# An antibody Fv against prefoldin subunit 2

The target was prefoldin subunit 2: MSSSTSKRPSDQELTQTYNTMKSELSSLAQKIGELETEADEHSLVVDTIAPLDGDRKCFRLVGGVLVERTVKEVLPALKTNQEGIRTVTTQLVQTYKKKEDEFMAFQKKYNIQVKQ

The starting Fv, numbered sequentially along each chain: VH: EVQLQQSGPELVQPGASVKISCKTSGYAFSSYIMHWVKQSHGKSLEWIGGIYIKFDVGSYKQSFKDKATLTVDKSSSTAYMELNSLTSEDSAVYYCATEDSEYWGQGTLVTVSA VL: DILLTQSPAILSVSPGERVSFSCRASQSIGSSIHWFQQRINGSPRLLIEYASTLASGIPSRFSGSGSGTDFTLTINSVESEDIADYYCQQLGKWPLTFGSGTKLEIK

This is the structural model for those sequences.
């Protein structure tokens, strides 16, 4: 049985830490949702273009410059962009999980109960 | 005309940090991934990581996760890479590059000397 | 990580000759490969995007071919200004990776 009285933050400090961690998780969840929406919109474009004839003319926006290409040329670029978005989203989900574990550990360490 | 203008060369001591800037013009900054690449003298290119500018979220090659930090300032259309705890192995030219690697900065030479 | 193997390390050719550069990926990357030129003290310059598409402003003597794991950059008539290092880059999967390069010498 160890004394935690000298190490335990005040109830006000614990409440502030709890609210900060909860707010961080909520903010991360919102950002993940926005990224997943971006990925879905990108996938819809890929799905729309993929069955078109490879020689069909289309345009690609590269850094604000409109460049004429063919479907065959554009499709690999779109798939590369999908990989980038997916990779960044996966990183953020991993960050969320880590912070969720920290929040649960915090609640357990200080015996914090969520009001019903 | 797309242009990526990097900050100038750095001569630094071991253990220090350096922050390299990459300012873009003629390129729509907010919706794309910016890549960072290392090239040691006489060696091939090595990808460090990429940052999705719209959400300010980066992903890194495993060997650079504890070395590099990628950030953006959307208001100035500038991407940044910070390198920490510098050693002689960090002496290299560093490039920023657009998402499809079509446009590259001019490079920033970092020299770490005792 | 996807390994790109470039061969040979050095190509030495005369002006006007045709030269080919090889890049082999350790696993299939479809057509998600770029080719770059780097002159001494210069930044990488995109030559070929996505295996076979000529980049903007690049002379038509440059061409690219291949898919899957085996890729080729070709200069159909080498000029003295083509002295440089040539690199392939894969963009099919993060982390992005580069080949070790092929140096072109004009003799």
């Amino acid at each position: 049985m160890s004394s935690s009285t000298s190490k335990r933050p005040s109830d006000q400090e614990l409440t502030q830490t709890y609210n900060t961690m909860k707010s961080e998780l909520s903010s991360l969840a919102q950002k993940i949702g926005e990224l997943e929406t971006e990925a879905d919109e990108h996938s819809l474009v890929v799905d729309t273009i993929a069955p078109l004839d490879g020689d069909r003319k289309c345009f690609r926006l590269v850094g604000g410059v409109l460049v004429e290409r063919t479907v065959k040329e554009v499709l690999p670029a779109l798939k590369t962009n999908q990989e980038g978005i997916r990779t960044v989203t996966t990183q953020l989900v991993q960050t969320y999980k880590k912070k969720e574990d920290e929040f649960m550990a915090f609640q357990k360490k200080y015996n914090i109960q969520v009001k019903q | 005309e797309v242009q990526l203008q990097q900050s100038g060369p750095e001569l630094v001591q071991p253990g220090a940090s350096v922050k390299i800037s990459c300012k873009t013009s003629g390129y729509a900054f907010s919706s794309y991934i910016m890549h960072w690449v290392k090239q040691s003298h006489g060696k091939s290119l090595e990808w460090i990581g990429g940052i999705y500018i719209k959400f300010d979220v980066g992903s890194y090659k495993q060997s650079f996760k504890d070395k590099a930090t990628l950030t953006v300032d959307k208001s100035s259309s500038t991407a940044y890479m910070e390198l920490n705890s510098l050693t002689s192995e960090d002496s290299a030219v560093y490039y920023c590059a657009t998402e499809d690697s079509e446009y590259w900065g001019q490079g920033t030479l970092v020299t770490v000397s005792a | 990580d996807i390994l790109l193997t470039q061969s040979p390390a050095i190509l030495s050719v005369s002006p006007g000759e045709r030269v080919s550069f090889s890049c082999r990926a350790s696993q299939s990357i479809g057509s998600s490969i770029h080719w770059f030129q780097q002159r001494i003290n210069g930044s990488p310059r995109l030559l070929i995007e996505y295996a076979s598409t000529l980049a903007s402003g690049i002379p038509s003597r440059f061409s690219g071919s291949g898919s899957g794991t085996d890729f080729t950059l070709t200069i159909n008539s080498v000029e003295s200004e083509d002295i440089a290092d040539y690199y392939c880059q894969q963009l099919g999967k993060w982390p992005l990776t580069f080949g070790s390069g092929t140096k072109l010498e004009i003799k």

All structures and outcomes here were computed rather than measured, with each effect inferred by comparing predicted interfaces.

## The helical face and the target's glycine loop

The first candidate combined VH F55Y with VL Y50L and was predicted to impair binding. VH Y55 kept the phenylalanine's backbone hydrogen bond to target K31 and its contacts with E34 and L35, and added a hydrogen bond to E38. VL L50 lay against target P76 and A77, as the tyrosine had. These contacts did not explain the decline, and the starting design remained the incumbent.

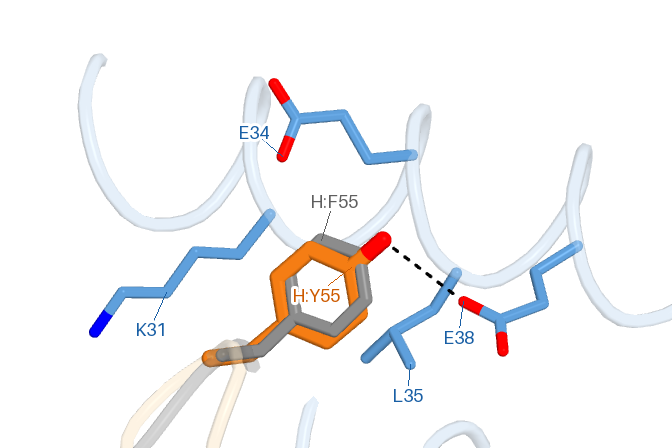
VH F55Y beside target K31, E34, L35 and E38, with the old side chain gray, the new one orange and the target's residues blue. Dashes in these pictures mark polar contacts in a single prediction; the text goes by what most predictions agree on, which may be fewer bonds.

VH G26S and G58R, together with VL S31N and L91I, scored far below the incumbent. The first three positions had only grazed target G63, Q91 and P76, respectively, while VL L91 had rested on T80 and hydrogen-bonded to it through the backbone. Larger or differently branched side chains may have crowded the interface, but the complex could not be modelled reliably, and no single substitution could be blamed.

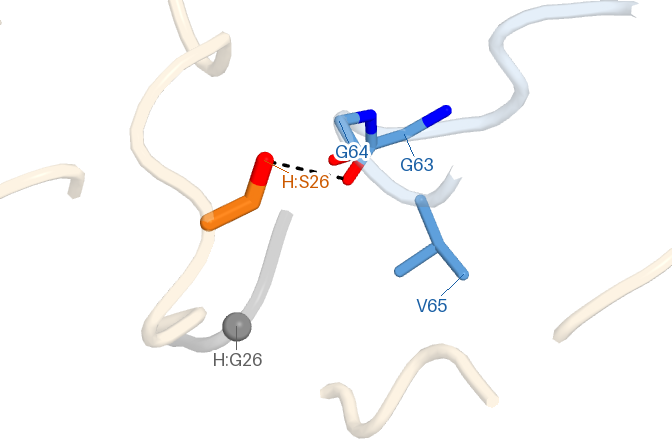
VH G26S near target G63, G64 and V65.

VH Y27T with VL G92H was expected to leave binding about unchanged. The small threonine replaced a ring contact at target G63 with hydrogen bonds to the backbone of G63 and G64. VL position 92, previously just brushing target E83, made a backbone hydrogen bond to T80. The binder shifted and VH Y52 lost target L35 and E38, so gains and losses may have cancelled. Neither substitution was kept.

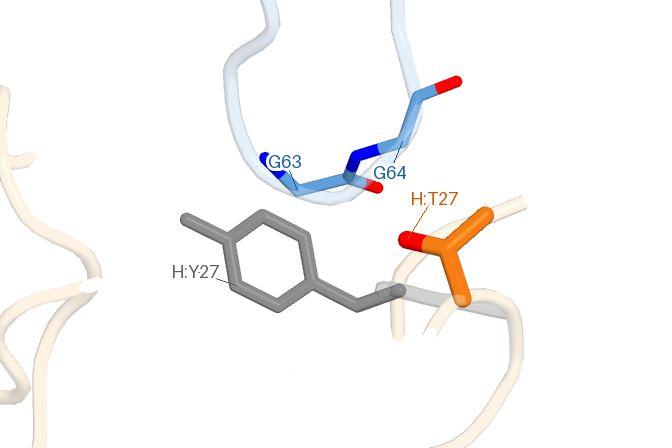
VH Y27T with target G63 and G64, the old binder laid onto the new pose.

The pair VH G26L and Y32H scored level with the incumbent and was set aside. The leucine settled against target G63 as VH Y27 lost that contact, while the histidine gave up the tyrosine's faint touches on target L61, G63 and G64. One side chain seemed simply to have replaced another at the loop.

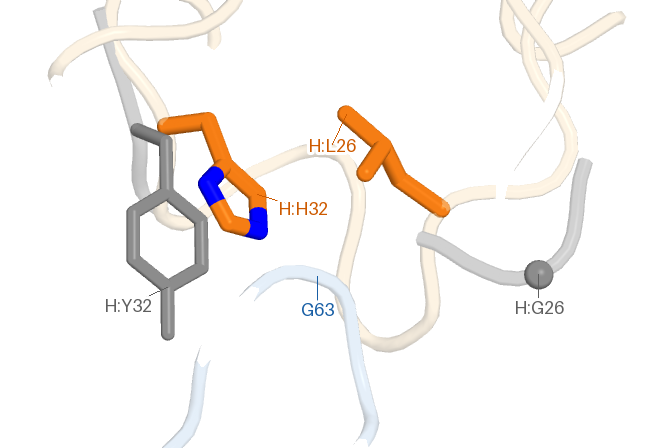
VH G26L and Y32H, shown with target G63.

## VL CDR2 and the surrounding contacts

VH Y52F and D100G, combined with VL E49I and Y50G, were computed to be roughly neutral. Without its hydroxyl, VH F52 left target L35 and E38 for G84, I85 and V88 in a shifted pose. The salt bridges from VH D100 to target R60 and from VL E49 to target R69 disappeared. VL I49 met target P76, which VL G50 hardly reached. New nonpolar contacts may have compensated for the lost charge pairs, but the incumbent stayed.

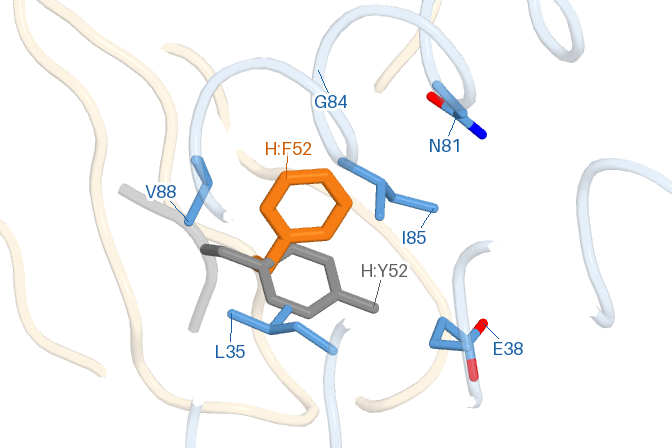
VH Y52F among target L35, E38, N81, G84, I85 and V88.

A candidate carrying VL T53I and L91F was expected to be a weaker binder. The isoleucine still leaned on target E73, while the phenylalanine kept the backbone hydrogen bond to T80 but no longer nestled against it. VH Y52 also lost target L35 and E38. The ring may have fitted poorly, although placing a nonpolar side chain beside a glutamate could also have contributed.

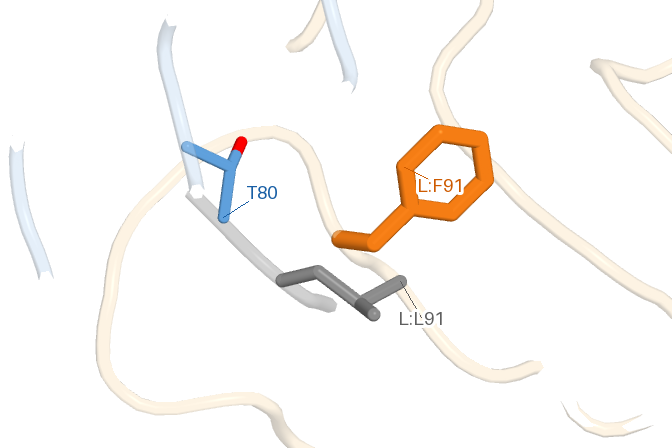
VL L91F next to target T80.

VL Y50E with K93T was predicted to impair binding severely, and no dependable pose emerged. The tyrosine had covered target P76 and A77, whereas the lysine had only skimmed E83. Both substitutions made the binder more negative near target E73 and E83, so repulsion was a plausible but unproven cause.

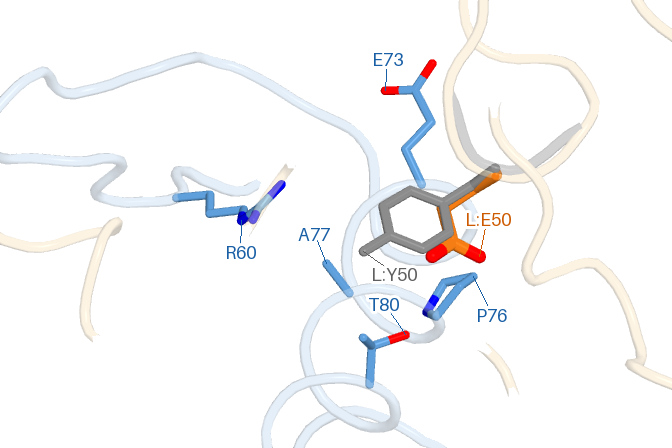
VL Y50E with target R60, E73, P76, A77 and T80, the variant laid onto the earlier design's pose.

VH A28T and E99Q together made no appreciable difference to predicted binding and were not retained. The threonine lost the alanine's slight contact with target G63 and G64. The glutamine turned a glancing contact with target N81 into a hydrogen bond, a natural pairing of amides that brought no net gain here.

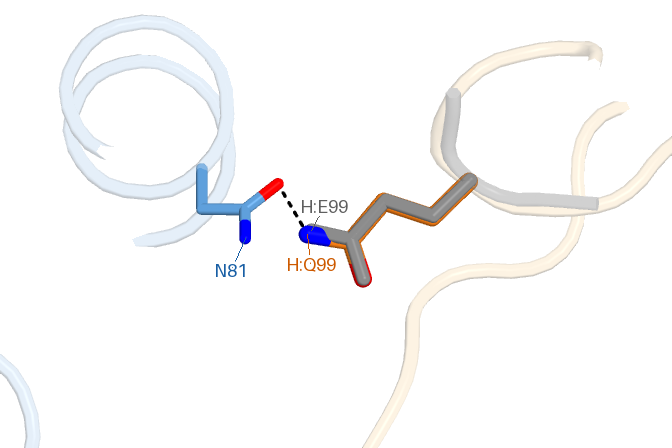
VH E99Q beside target N81.

When VH G26L returned, now with VL Y50I, the result was computed to be strongly unfavorable, with no trustworthy pose. Since VH G26L had been tolerated alongside VH Y32H, suspicion fell on the isoleucine. Its branched shape may have suited target P76 and A77 poorly. Loss of the ring alone was an insufficient explanation, because glycine had been tolerated there in another combination.

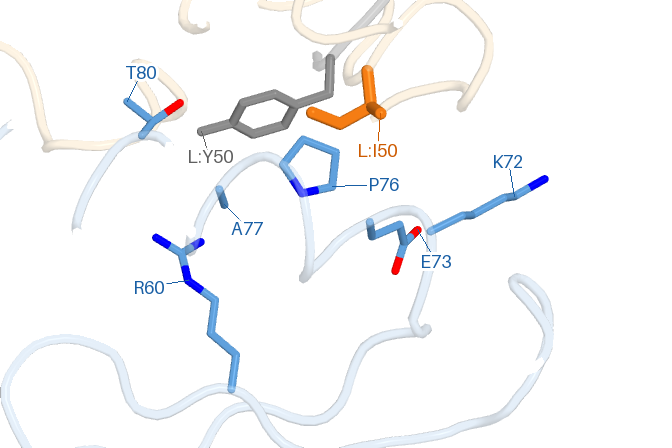
VL Y50I among target R60, K72, E73, P76, A77 and T80.

## VH CDR1 and CDR2 against the helices

VH Y52I with VL L54P was predicted to improve binding and became the incumbent. The isoleucine exchanged the tyrosine's contacts at target L35 and E38 for I85 and V88, a good match of aliphatic surfaces. VH Y32 also gained contacts with target E38, H42 and N81. VL position 54 had no persistent target contact before or after, though an indirect contribution from proline could not be excluded.

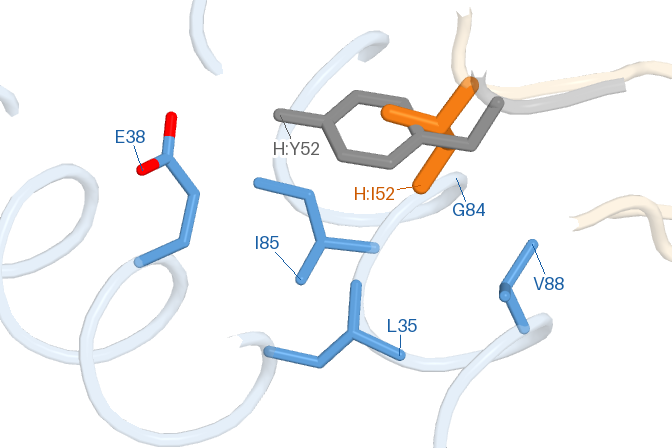
VH Y52I with target L35, E38, G84, I85 and V88.

On this new background, VH Y27F and I52L scored about the same as the incumbent, which was retained. The phenylalanine still lay on target G63, and the leucine still met I85 and V88, although VH Y32 lost its newly gained contacts. Neither the hydroxyl at VH 27 nor the exact branching at VH 52 appeared critical.

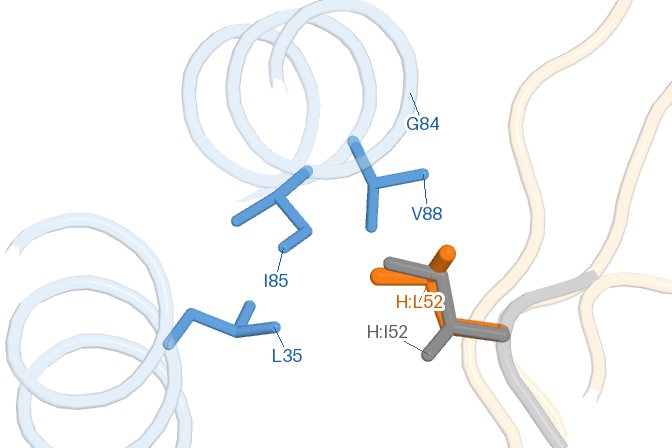
VH I52L near target L35, G84, I85 and V88.

VH F55H paired with VL L91W was expected to hurt binding. The histidine stayed against target E34 and L35 and gained hydrogen bonds to E34, E38 and, through its backbone, K31. The tryptophan made fuller contact with target T80 than the leucine had, but nearby VL W94 lost its hold on E83. Bulk at VL 91 may have disturbed that neighbor, or a more polar ring at VH 55 may have suited target L35 less well.

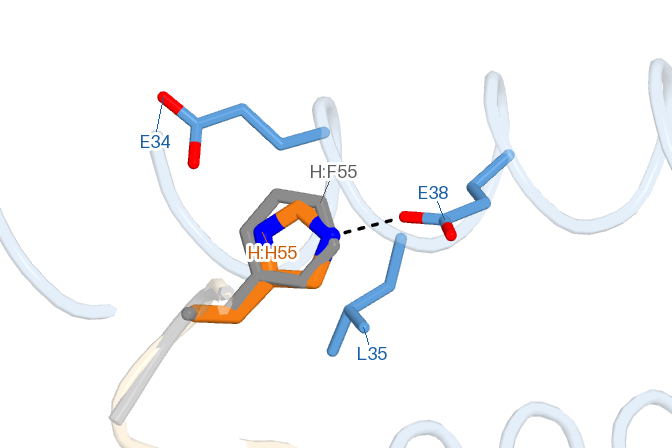
VH F55H alongside target E34, L35 and E38.

The combination of VH A28T, Y32H, I33A and S101G scored above the incumbent and replaced it. VH Y32 had hydrogen-bonded to target E38 and lain against H42, N81 and I85, whereas the histidine only brushed R60 and N81. The other three new residues made no lasting target contact. The binder shifted, however, and VH S31 formed hydrogen bonds to target E38 and, through its backbone, N81. Smaller neighbors may have let the serine approach, but the benefit belonged to the set as a whole.

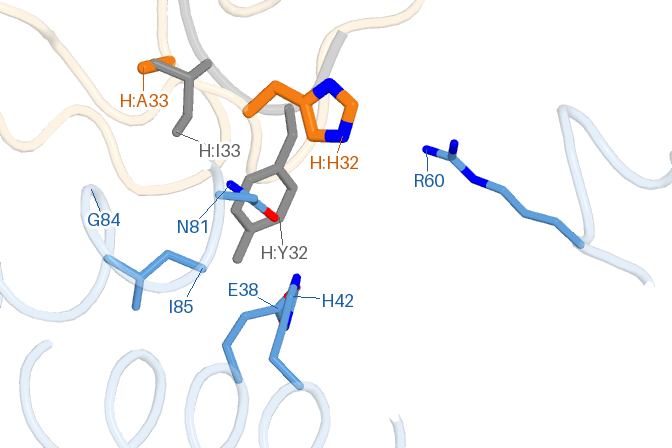
VH Y32H and I33A with target E38, H42, R60, N81, G84 and I85.

Adding VH I53P and E102D gave a candidate expected to be a stronger binder, and both were carried forward. Neither position held a steady contact with the target before or after. Elsewhere, VH Y27 came to rest on target V62 and G63, and VH T28 formed a backbone-to-backbone hydrogen bond with G63, while VH I52 lost target G84 and I85. The effect was presumably indirect, perhaps through loop shape, since proline restricts the backbone and aspartate is shorter than glutamate.

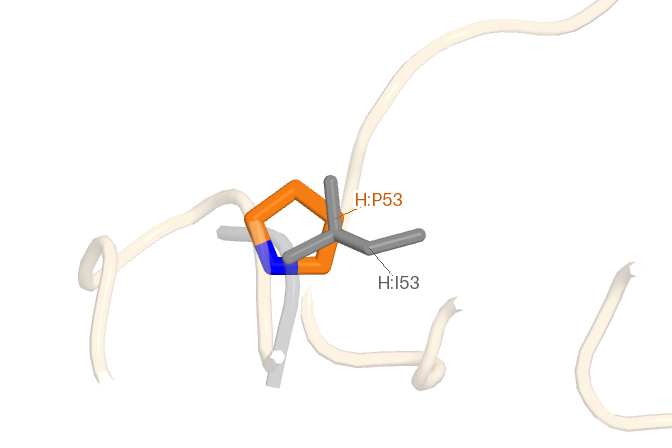
VH I53P, with no target residue close enough to be drawn.

## VL CDR3 and the CDR1 loop of VH

VH G26A with VL L91P was computed to be neither favorable nor unfavorable, and the incumbent stood. Alanine skirted target G63 and V65 just as glycine had. Proline loosened the contact with target T80, and VH E99 traded its own contact there for a hydrogen bond to N81. Close contact between VL 91 and target T80 thus seemed dispensable in this setting.

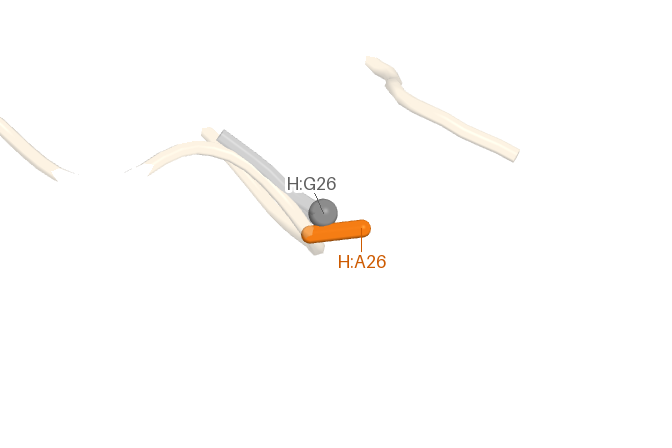
VH G26A, with no target residue near enough to be shown.

VL T53Y, G92R, K93R and W94N together were expected to hurt binding greatly, and the complex could not be placed with confidence. VL W94 had spread across target E83, G84, T87 and V88, with a backbone hydrogen bond to E83, and asparagine could hardly cover that surface. This was a likely cause, although the other substitutions also added bulk, at VL 53 beside target E73 and at VL 92 and 93 beside target E83.

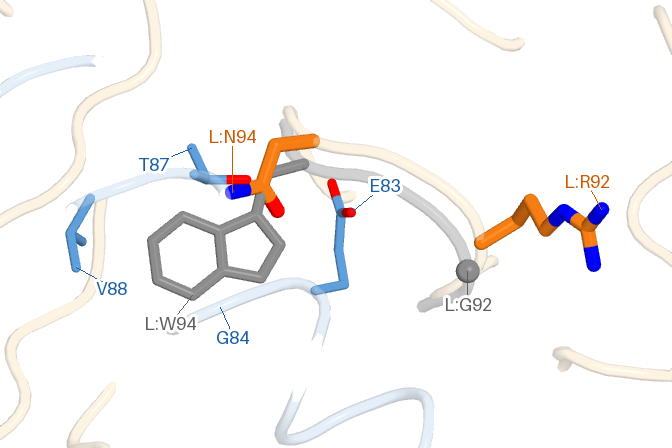
VL W94N and G92R with target E83, G84, T87 and V88, the variant laid onto the earlier design's pose.

VH S31D with VL G92L scored below the incumbent and was dropped. The aspartate lost the serine's hydrogen bonds to target E38 and N81, and VH Y27 and T28 lost their grip on the target's glycine loop. VL L92 remained at the fringe of target E83, like the glycine before it. Repulsion between the new aspartate and target E38 was the most natural inference, though that substitution was not tested alone.

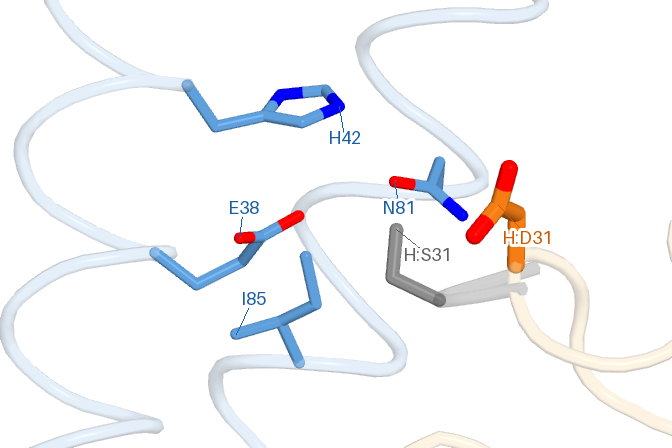
VH S31D near target E38, H42, N81 and I85.

## The complex as a whole

The best design carried VH A28T, Y32H, I33A, Y52I, I53P, S101G and E102D, plus VL L54P. It scored far above the starting design, and its interface was predicted with confidence.

Its sequence was: VH: EVQLQQSGPELVQPGASVKISCKTSGYTFSSHAMHWVKQSHGKSLEWIGGIIPKFDVGSYKQSFKDKATLTVDKSSSTAYMELNSLTSEDSAVYYCATEDGDYWGQGTLVTVSA VL: DILLTQSPAILSVSPGERVSFSCRASQSIGSSIHWFQQRINGSPRLLIEYASTPASGIPSRFSGSGSGTDFTLTINSVESEDIADYYCQQLGKWPLTFGSGTKLEIK

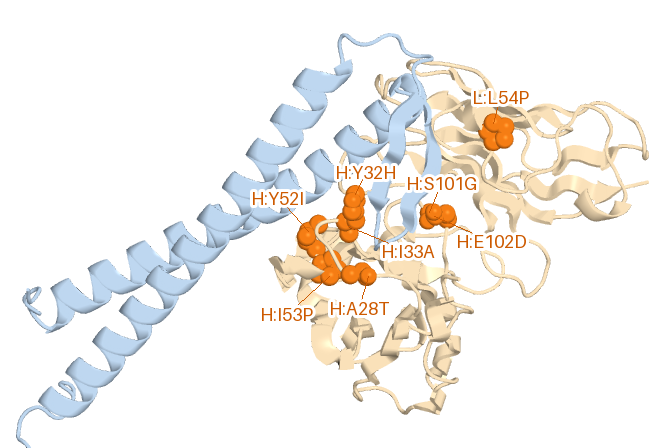
The whole final complex, with the target pale blue, the binder pale orange and the side chains that differ from the start as orange spheres.

The predictions favored nonpolar cover for the target's helical face: an aliphatic side chain at VH 52 and valine at VH 57 against target V88, phenylalanine at VH 55 over target E34 and L35, and tryptophan at VL 94 across target E83, G84, T87 and V88. Target E38 was served by a small, neutral hydrogen-bond donor at VH 31 and a lysine at VH 54. At the target's glycine loop, the best design placed the ring of VH Y27 on V62 and G63 and used the backbone of VH T28 for a hydrogen bond.

VL Y50 covered target P76 and A77 and hydrogen-bonded to T80. Salt bridges joined VH D100 to target R60 and VL E49 to target R69, although one rearranged candidate did about as well without them. Compact residues at VH 32 and 33, and substitutions away from the contact surface, accompanied gains in predicted binding.

The predictions argued against an acid at VH 31, large rings at VL 91, a small polar replacement for VL W94, and leucine, isoleucine or glutamate at VL 50. Extra hydrogen bonding from VH 55 brought no net benefit either. Because every candidate combined substitutions, these preferences remained inferences about which side chains best fitted the target.